User: The target is an ABC transporter domain-containing protein from Archaea, and a 75-residue minibinder is the starting design.
Target sequence: MPRNSSEEMTTFRRENIGYVFQFFNLLQDLTVLENILLIQELAGGRDEKRARELLALVGLEDEVDRFPTEISGGQQQRVAIARSLAKRPKLLLGDELTGNLDTKTSSMVMEVLVKACEAENITTVFVTHDESLTRYATRIIRLDSGVIISDEIV
Starting binder sequence: QELSEEELQEELEEELIEEFEEAFEEFLEEIEEGEDKEEKEKEFLYDVARIFIRYYKRSGKLRGEIYLLILNPPV

The two are predicted to dock like this:
Amino acid sequence: MPRNSSEEMTTFRRENIGYVFQFFNLLQDLTVLENILLIQELAGGRDEKRARELLALVGLEDEVDRFPTEISGGQQQRVAIARSLAKRPKLLLGDELTGNLDTKTSSMVMEVLVKACEAENITTVFVTHDESLTRYATRIIRLDSGVIISDEIV
Amino acid sequence: QELSEEELQEELEEELIEEFEEAFEEFLEEIEEGEDKEEKEKEFLYDVARIFIRYYKRSGKLRGEIYLLILNPPV
């Protein structure tokens, strides 16, 4: 790991971790595909073939030319998952990424997340208030009022 | 006025990211040095949990039980 300058450390850290937040934060003026391409450009260069492969991985290969307003919230969250993988991170962190979605859509997005992270062999940690999502985990750390109360390996 | 609610949330998210990156880099260095992988995984995940607790407290999201789910464990 480079430790020579603050800018190099910041760039290195941003390249190692992908983030998916509750709000999609997609650029509304860019297509689904362009949202992925932009992240690639910022991370070292465009790779349209990989961008399309990531979108196929999350089940959106037929939606690449649509804009975020033209697809559902569940589809937008799947675009955000694909976008988070575009720079080939080692770790993916999710913060309530299904919090804006109904239960059925949440389950579909979680299944896509698990599939994508397994396919990319990326360590994935997801934080939620929704106990029902524990069914997707291999390890569950429970927190209550800021205190770790249990740590269960499934 | 000065910062919108969205802009304040973005600043908190940037701090969250910086803290996680620091913790993850430390974890990777320890694993590369050949330290006990299982022990260091636990330390890392507990650091992640504490970082989220601080973030949730500062963003007003700390309510009830929170679950930190590992879907694909660290190396």
């Amino acid at each position: 790991m480079p430790r020579n300058s603050s800018e190099e450390m910041t760039t290195f850290r941003r390249e190692n971790i992908g983030y998916v937040f509750q709000f999609f934060n997609l650029l509304q003026d860019l297509t689904v595909l362009e949202n992925i391409l932009l992240i690639q450009e910022l991370a070292g260069g465009r790779d349209e073939k990989r961008a399309r492969e990531l979108l196929a991985l999350v089940g959106l290969e037929d939606e690449v030319d649509r804009f975020p307003t033209e697809i559902s919230g569940g589809q937008q969250q799947r675009v955000a998952i694909a976008r988070s993988l575009a720079k080939r991170p080692k770790l993916l962190l999710g913060d309530e990424l299904t919090g804006n979605l109904d239960t059925k859509t949440s389950s579909m997005v979680m299944e896509v997340l698990v599939k994508a992270c397994e396919a990319e062999n990326i360590t994935t940690v997801f934080v939620t208030h929704d106990e029902s999502l524990t069914r997707y985990a291999t390890r569950i750390i429970r927190l209550d009022s800021g205190v770790i109360i249990s740590d269960e390996i499934v | 006025q000065e910062l919108s609610e969205e802009e304040l949330q973005e600043e908190l998210e940037e701090e969250l990211i910086e803290e996680f990156e620091e913790a993850f880099e430390e974890f990777l260095e320890e694993i590369e040095e050949g330290e006990d992988k299982e022990e260091k995984e636990k330390e890392f995940l507990y650091d992640v949990a504490r970082i989220f607790i601080r973030y949730y407290k500062r963003s007003g999201k700390l309510r009830g039980e929170i679950y930190l789910l590992i879907l694909n464990p660290p190396v």
Structures and outcomes here are computed, not measured: each change in binding reflects how a structure prediction model scores that variant's interface. The starting binder is the first running best. Judge the E25I + Y67L candidate: does predicted binding to the target drop?

Expert: No, it is predicted to hold steady, so the running best stays as it is. Binder residue 25 is on helix 1, where Glu25 lies against the target's Arg13; Ile25 keeps that contact and adds Phe12. Residue 67 is on the binder's strand 1. Tyr67 pairs backbone to backbone with the target's Thr128 and covers His129, Asp130, Glu131, Thr134 and Arg142. Leu67 keeps the pairing but touches only Thr128, Glu131 and Arg142. The retained strand pairing may explain why a smaller side chain costs so little.

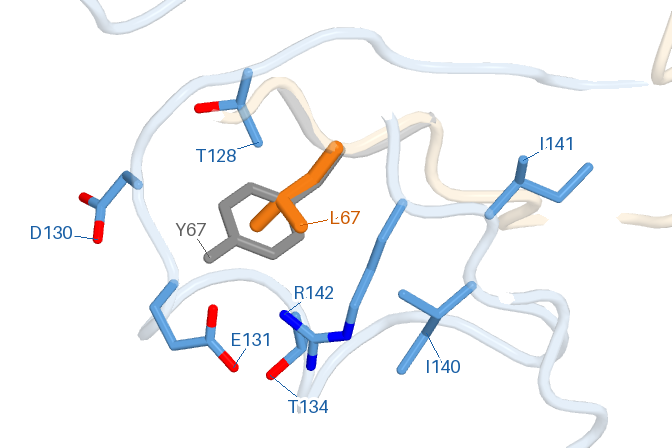
Close-up of Y67L, with the old side chain in gray, the new one in orange, and the target's Thr128, Asp130, Glu131, Thr134 and Arg142 among the residues in blue. Here and below, any dashes link polar atoms that lie close in one sampled model; the text goes by what most predictions agree on, which may be fewer bonds.

User: Does the L71I + N72R candidate still hold onto the target as well as before, by prediction?

Expert: Yes, and even better: it is predicted to bind more strongly, and both mutations are carried forward. Residue 71 is near the end of strand 1. Leu71 touches the target's Leu113, Thr124, Tyr136 and Ala137; Ile71 touches Val114 and Tyr136 and keeps its backbone pairing with Thr124. In the loop just after it, Asn72 bonds through its side chain to the backbone of Ile122 and pairs with Thr124. Arg72 gives those up, and its backbone bonds to Thr138 instead. Arg72 also ends up near the target's Arg139, a like charge that should not help. The contacts don't explain the gain, and the two mutations can't be separated here.

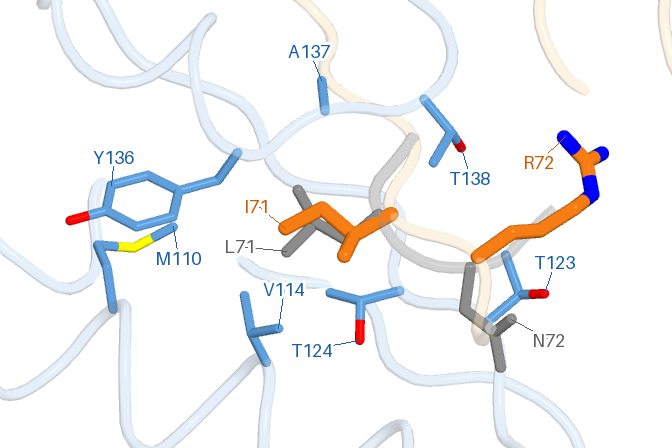
Close-up of L71I + N72R, showing the target's Val114, Thr124, Tyr136 and Thr138 among the residues drawn.

User: Could I trouble you to assess whether E21L + E25K is predicted to turn the running best into a better or a worse binder?

Expert: Neither; it is expected to stay comparable, and the running best is unchanged. Both residues are on helix 1. Glu21 hydrogen-bonds to the target's Tyr19 and lies against Arg14 and Ile17, while Leu21 trades that bond for contacts with Met9, Phe12, Arg13 and Ile17. Glu25 forms a salt bridge with the target's Arg13; Lys25 forms one with Glu8 instead and touches Phe12. Each lost polar contact has a replacement, which could be why the prediction barely moves.

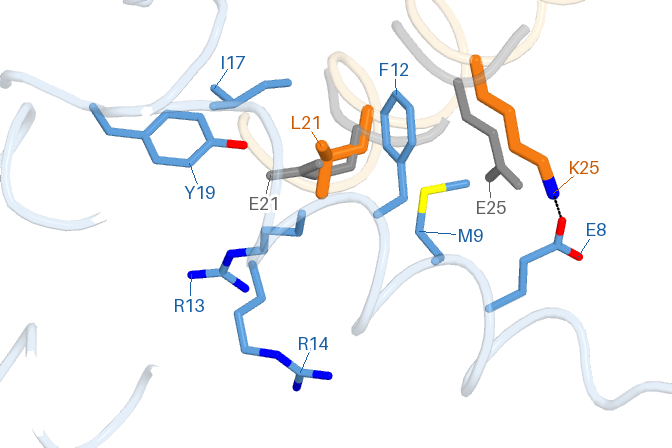
Close-up of E21L + E25K, with the target's Glu8, Phe12, Arg13, Ile17 and Tyr19 among the residues drawn.

User: Is the predicted effect of L45K + Y46W + L69S on affinity positive, negative, or null?

Expert: Negative, and by a large margin, so none of the three is kept. On helix 2, Leu45 rests on the target's Val125, Arg139 and Ile141, and Tyr46 touches Ile141, Ile148 and Asp151, with a hydrogen bond to Asp151. On strand 1, Leu69 covers Phe126, Thr128, Leu133, Thr134, Ala137 and Ile140, and its backbone pairs with Phe126. The model places the variant too uncertainly for its new contacts to be read. Lys45 and Ser69 both put polar groups where greasy side chains were, a likely problem, but the three mutations share the blame.

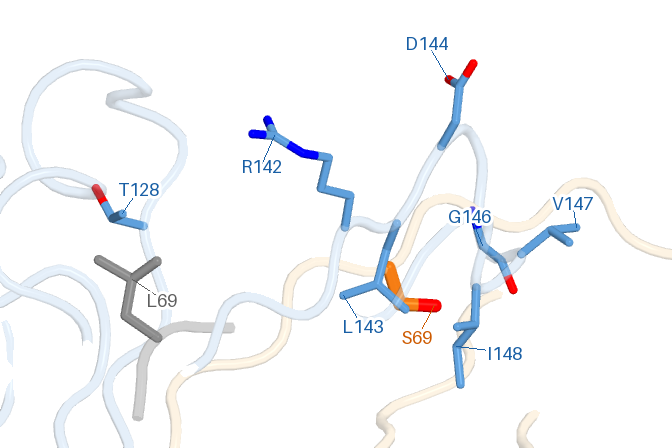
Close-up of L69S, with the variant laid onto the earlier design's pose and the target's Thr128, Arg142, Leu143 and Ile148 among the residues drawn.

User: Kindly let me know what you would expect K42H + L69Q + P73V to do to the strength of binding, if anything.

Expert: Probably weaken it a great deal, according to the prediction; the running best stands. Lys42, on helix 2, makes only marginal contact with the target's Arg139 and Asp151. Leu69 is again the well-buried strand residue, and Pro73, in the loop near the binder's end, touches the target's Asn121 and Ile122. Once more the variant has no reliable placement, so its contacts can't be compared. A polar Gln69 facing Phe126, Leu133 and Ile140 is a plausible cause, though His42 and Val73 arrive with it.

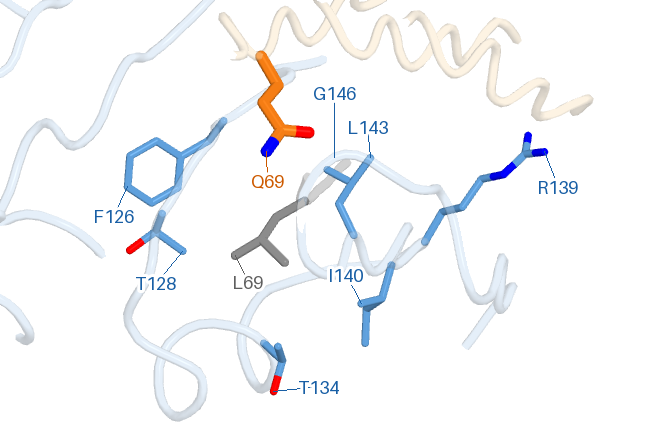
Close-up of L69Q, with the variant laid onto the earlier design's pose and the target's Phe126, Thr134, Arg139 and Ile140 among the residues drawn.

User: Judge the Y67I + R72E candidate: does predicted binding to the target drop?

Expert: No, it is predicted to hold steady, and neither mutation is adopted. Ile67 loses Tyr67's contacts with the target's His129, Asp130 and Arg142, but keeps Thr128, Glu131 and Thr134 along with the backbone pairing to Thr128. In the loop, Glu72 reverses the charge of Arg72, yet its backbone still bonds to Thr138. The charge at 72 seems to matter little, perhaps because that bond belongs to the backbone.

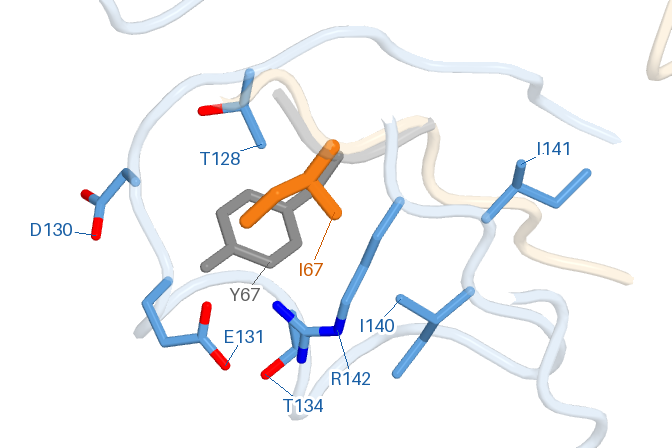
Close-up of Y67I, with the target's Thr128, Asp130, Glu131, Thr134 and Arg142 among the residues drawn.

User: Does the E65I + I66L + L69V candidate still hold onto the target as well as before, by prediction?

Expert: Yes, and even better: binding is predicted to improve, and all three mutations join the running best. They all lie on strand 1. Glu65 sits against the target's Asp144, a like charge; Ile65 keeps the contact without the charge. Leu66 retains Ile66's contacts with His129 and Leu143, and its pairing with Leu143, while adding Val127. Val69 still pairs with Phe126 and touches it, Thr134 and Ala137, but gives up Thr128, Leu133 and Ile140. Removing the repulsion at 65 is one plausible contributor, though no candidate tests it alone.

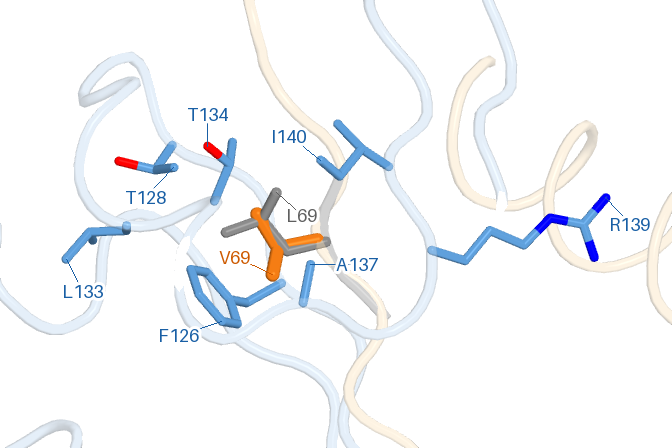
Close-up of L69V, with the target's Phe126, Leu133, Thr134, Ala137 and Ile140 among the residues drawn.

User: Could I trouble you to assess whether E22I + L68A is predicted to turn the running best into a better or a worse binder?

Expert: A worse binder, by prediction, so the running best remains. Glu22, on helix 1, only grazes the target's Arg13, and Ile22 has no steady contact at all. Leu68, in the middle of strand 1, fills space against the target's Val125, Val127 and Ile141. Ala68 keeps the backbone pairing with Ile141 but loses all three side-chain contacts. That lost greasy contact is the likelier cause, though the mutations were not separated.

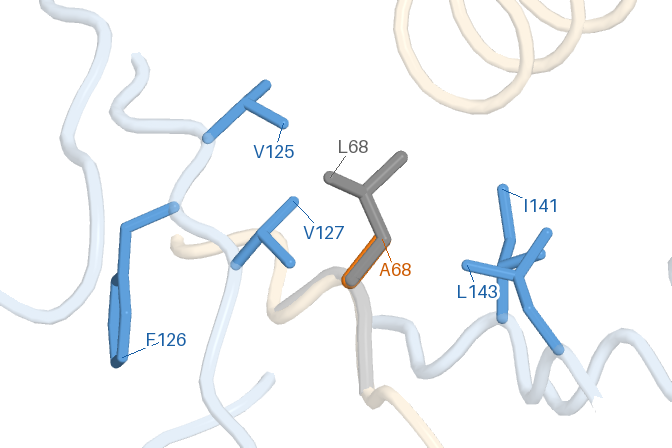
Close-up of L68A, with the target's Val125, Val127 and Ile141 among the residues drawn.

User: Is the predicted effect of K61R + I70V on affinity positive, negative, or null?

Expert: Null; the two are predicted to be about equal, and the running best is kept. Residue 61 is in the loop before strand 1, and Arg61 preserves Lys61's salt bridge with the target's Asp95. On the strand, Val70 keeps Ile70's backbone bonds to Thr138 and Arg139 and its contacts with Val125 and Arg139, losing only Ile141. Both swaps conserve character, charge for charge and greasy for greasy, which fits the flat result.

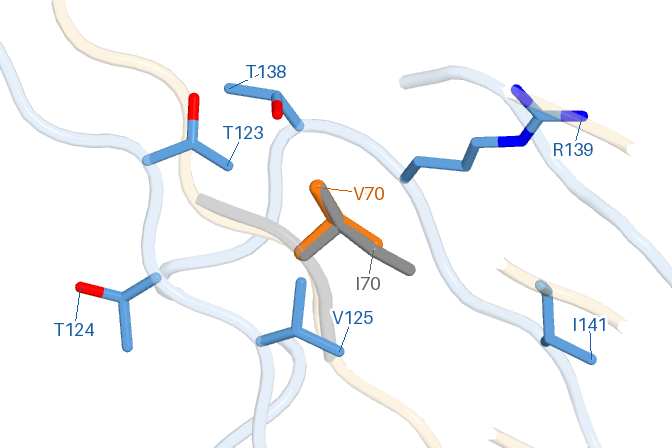
Close-up of I70V, with the target's Val125, Thr138, Arg139 and Ile141 among the residues drawn.

User: Kindly let me know what you would expect F20T + E21D + L68F to do to the strength of binding, if anything.

Expert: Probably nothing, judging by the prediction, and the running best does not change. On helix 1, Phe20 touches the target's Tyr19 and Leu93; Thr20 hydrogen-bonds to Tyr19 and still reaches Leu93. Asp21 keeps Glu21's hydrogen bond to Tyr19 but loses contact with Arg13. On strand 1, Phe68 gives up Val125, gains Leu143, and holds on to Val127, Ile141 and the backbone pairing. Phe68 stays greasy and well packed, so losses and gains may roughly cancel.

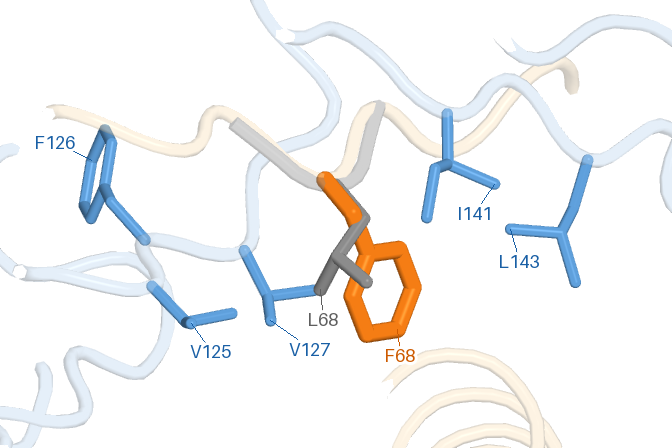
Close-up of L68F, with the target's Val125, Val127, Ile141 and Leu143 among the residues drawn.

User: Judge the Y46F + Y55V + L66A candidate: does predicted binding to the target drop?

Expert: No, it is predicted to hold steady, and the mutations are not carried forward. On helix 2, Phe46 loses Tyr46's hydrogen bond to the target's Asp151 but keeps its contacts with Ile141, Ile148 and Asp151. Tyr55 barely meets Asp95, and Val55 has no lasting contact. On strand 1, Ala66 drops Val127 and His129 yet keeps Leu143, both by contact and by backbone pairing. The aromatic ring at 46 may matter more than its hydroxyl.

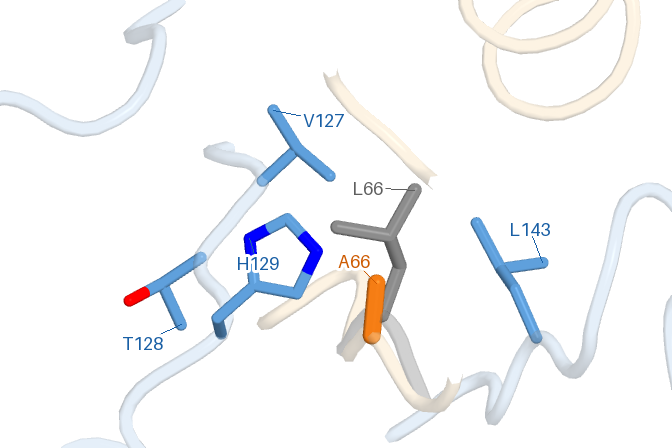
Close-up of L66A, with the target's Val127, His129 and Leu143 among the residues drawn.

User: Does the F52L + L66I candidate still hold onto the target as well as before, by prediction?

Expert: No, it is predicted to hold on less well, and the running best stays. Phe52, on helix 2, covers the target's Asp95 and Val127; the smaller Leu52 reaches only Val127. Ile66 loses Val127 but keeps His129, Leu143 and the strand pairing. Elsewhere, Lys61 loses its salt bridge with Asp95. Since Ala66 was tolerated in other company, the loss of the Phe52 ring is the stronger suspect, but not a proven one.

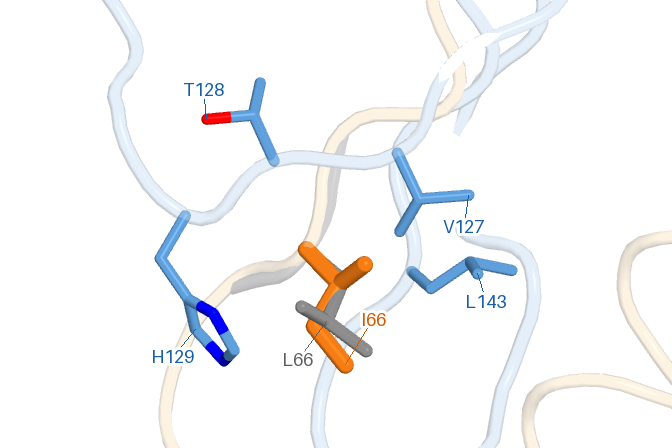
Close-up of L66I, with the target's Val127, His129 and Leu143 among the residues drawn.

User: Could I trouble you to assess whether E21I + Y56N + K61Q is predicted to turn the running best into a better or a worse binder?

Expert: A much worse binder, by prediction, so nothing is adopted. Ile21 loses Glu21's hydrogen bonds to the target's Tyr19 and the backbone of Arg14, keeping only Arg13. On helix 2, Tyr56 hydrogen-bonds to Asp95 and covers Asp95, Val127 and His129; Asn56 merely brushes them. In the loop, Gln61 cannot replace Lys61's salt bridge with Asp95. Losing two polar partners of Asp95 at once probably hurts, though the share of each mutation is unknown.

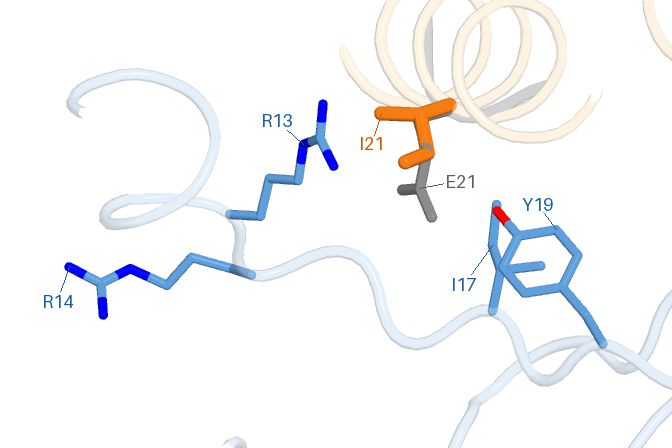
Close-up of E21I, with the target's Arg13, Arg14, Ile17 and Tyr19 drawn.

User: Is the predicted effect of L68M + V69F on affinity positive, negative, or null?

Expert: Negative; predicted binding weakens, and the running best is retained. On strand 1, Met68 keeps Leu68's contacts with the target's Val125, Val127 and Ile141. Phe69 keeps the backbone pairing with Phe126 and touches more than Val69 does, adding Thr128, Leu133 and Ile140. The listed contacts therefore don't explain the drop. Perhaps the bulky ring fits at a cost that contacts alone don't show.

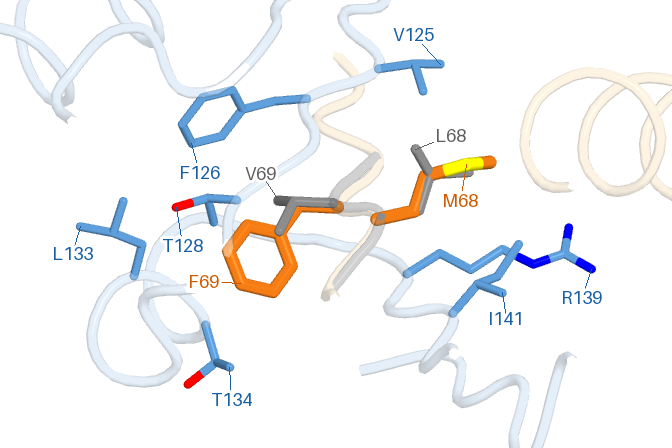
Close-up of L68M + V69F, with the target's Val125, Phe126, Leu133, Thr134 and Ile141 among the residues drawn.

User: Kindly let me know what you would expect E21W + F24V + Y46K to do to the strength of binding, if anything.

Expert: Probably weaken it, the prediction says, and the running best holds its place. On helix 1, Trp21 swaps Glu21's hydrogen bonds for contacts with the target's Phe12, Arg13 and Ile17. Phe24 spans Asn16, Ile17, Lys90 and Leu91, but Val24 reaches only Ile17. On helix 2, Lys46 keeps Ile148 and loses Ile141 and Asp151. The shrinking of two aromatic contact patches is a reasonable explanation, without showing which mutation counts most.

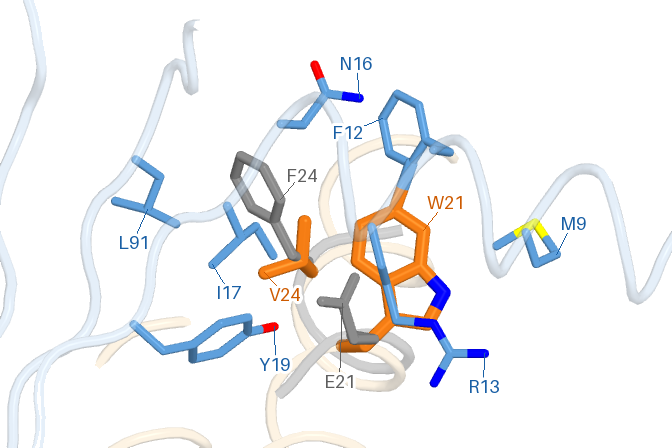
Close-up of E21W + F24V, with the target's Phe12, Arg13, Asn16, Ile17 and Leu91 among the residues drawn.

User: Judge the F24M + I70Y candidate: does predicted binding to the target drop?

Expert: Yes, it is predicted to drop, so the running best is unchanged. Met24 keeps most of Phe24's contacts, losing only the target's Lys90. Tyr70 retains the backbone bonds to Thr138 and Arg139, but its side chain gives up Val125 and Ile141 for Thr123. Nearby, Ile71 also loses Val114 and Phe126. A large, partly polar Tyr70 may suit this greasy spot poorly, whereas Val70 was tolerated; Met24 could still contribute.

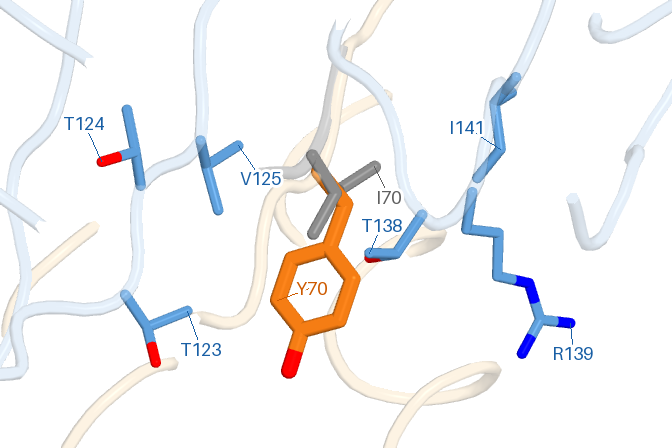
Close-up of I70Y, with the target's Thr123, Val125, Thr138, Arg139 and Ile141 among the residues drawn.

User: Does the E13D + E22D + K42M candidate still hold onto the target as well as before, by prediction?

Expert: Yes, just as well, by prediction, but with no gain to carry forward. On helix 1, Asp13 loses Glu13's contact with the target's Phe21, and Asp22 loses a faint touch on Arg13. On helix 2, Met42 grazes Arg139 and Asp151 just as Lys42 does. These look like edge positions with little to lose.

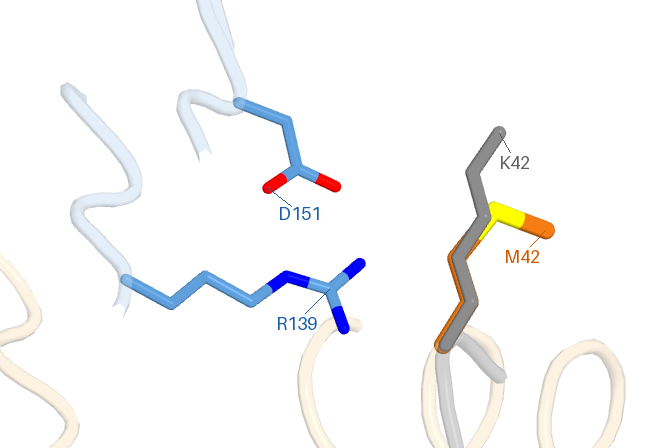
Close-up of K42M, with the target's Arg139 and Asp151 drawn.

User: Which design ends up as the overall best?

Expert: The one carrying L71I + N72R and E65I + I66L + L69V, which is predicted to bind better than the starting binder.
Final binder sequence: QELSEEELQEELEEELIEEFEEAFEEFLEEIEEGEDKEEKEKEFLYDVARIFIRYYKRSGKLRGILYLVIIRPPV

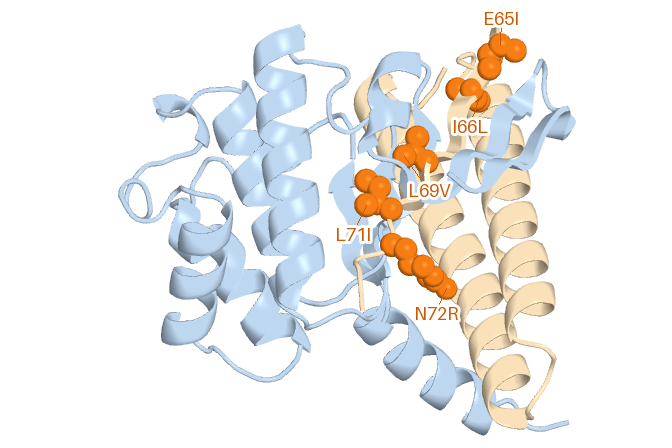
The whole final complex, with the target in pale blue, the binder in pale orange, and the side chains that differ from the start as orange spheres.

User: What does this target want from a binder?

Expert: Above all, the predictions favor a greasy strand that pairs with the target's own strands. Binder residues 66 to 71 do this, meeting target residues from Thr124 to Thr128 and from Thr138 to Leu143.

Within that strand, position 69 favors a modest greasy side chain: Val is in the best design, Ser and Gln appear in candidates that fall far, and Phe in one that falls. Position 68 favors a side chain large enough to fill its space, as Leu or Phe does; Ala appears in a weaker candidate. Position 70 accepts Ile or Val, while Tyr is doubtful. Positions 66 and 67 are more forgiving, and 65 seems better without a negative charge beside Asp144.

Helix 2 and the loop after it supply the next layer. Aromatic residues are favored at 46, 52 and 56, with Tyr56 and a positive charge at 61 both engaging the target's Asp95. Leu45 is best left greasy. On helix 1, Phe24 looks worth keeping, while 13, 20 and 25 tolerate change. Position 21 does too in some settings, though Ile and Trp there came with losses.

What to avoid, then, is polar side chains in the strand's greasy core, shrinking the aromatics on helix 2, and removing the partners of Asp95. Most of these mutations were tried in company, so the advice for any single position remains an inference from predictions.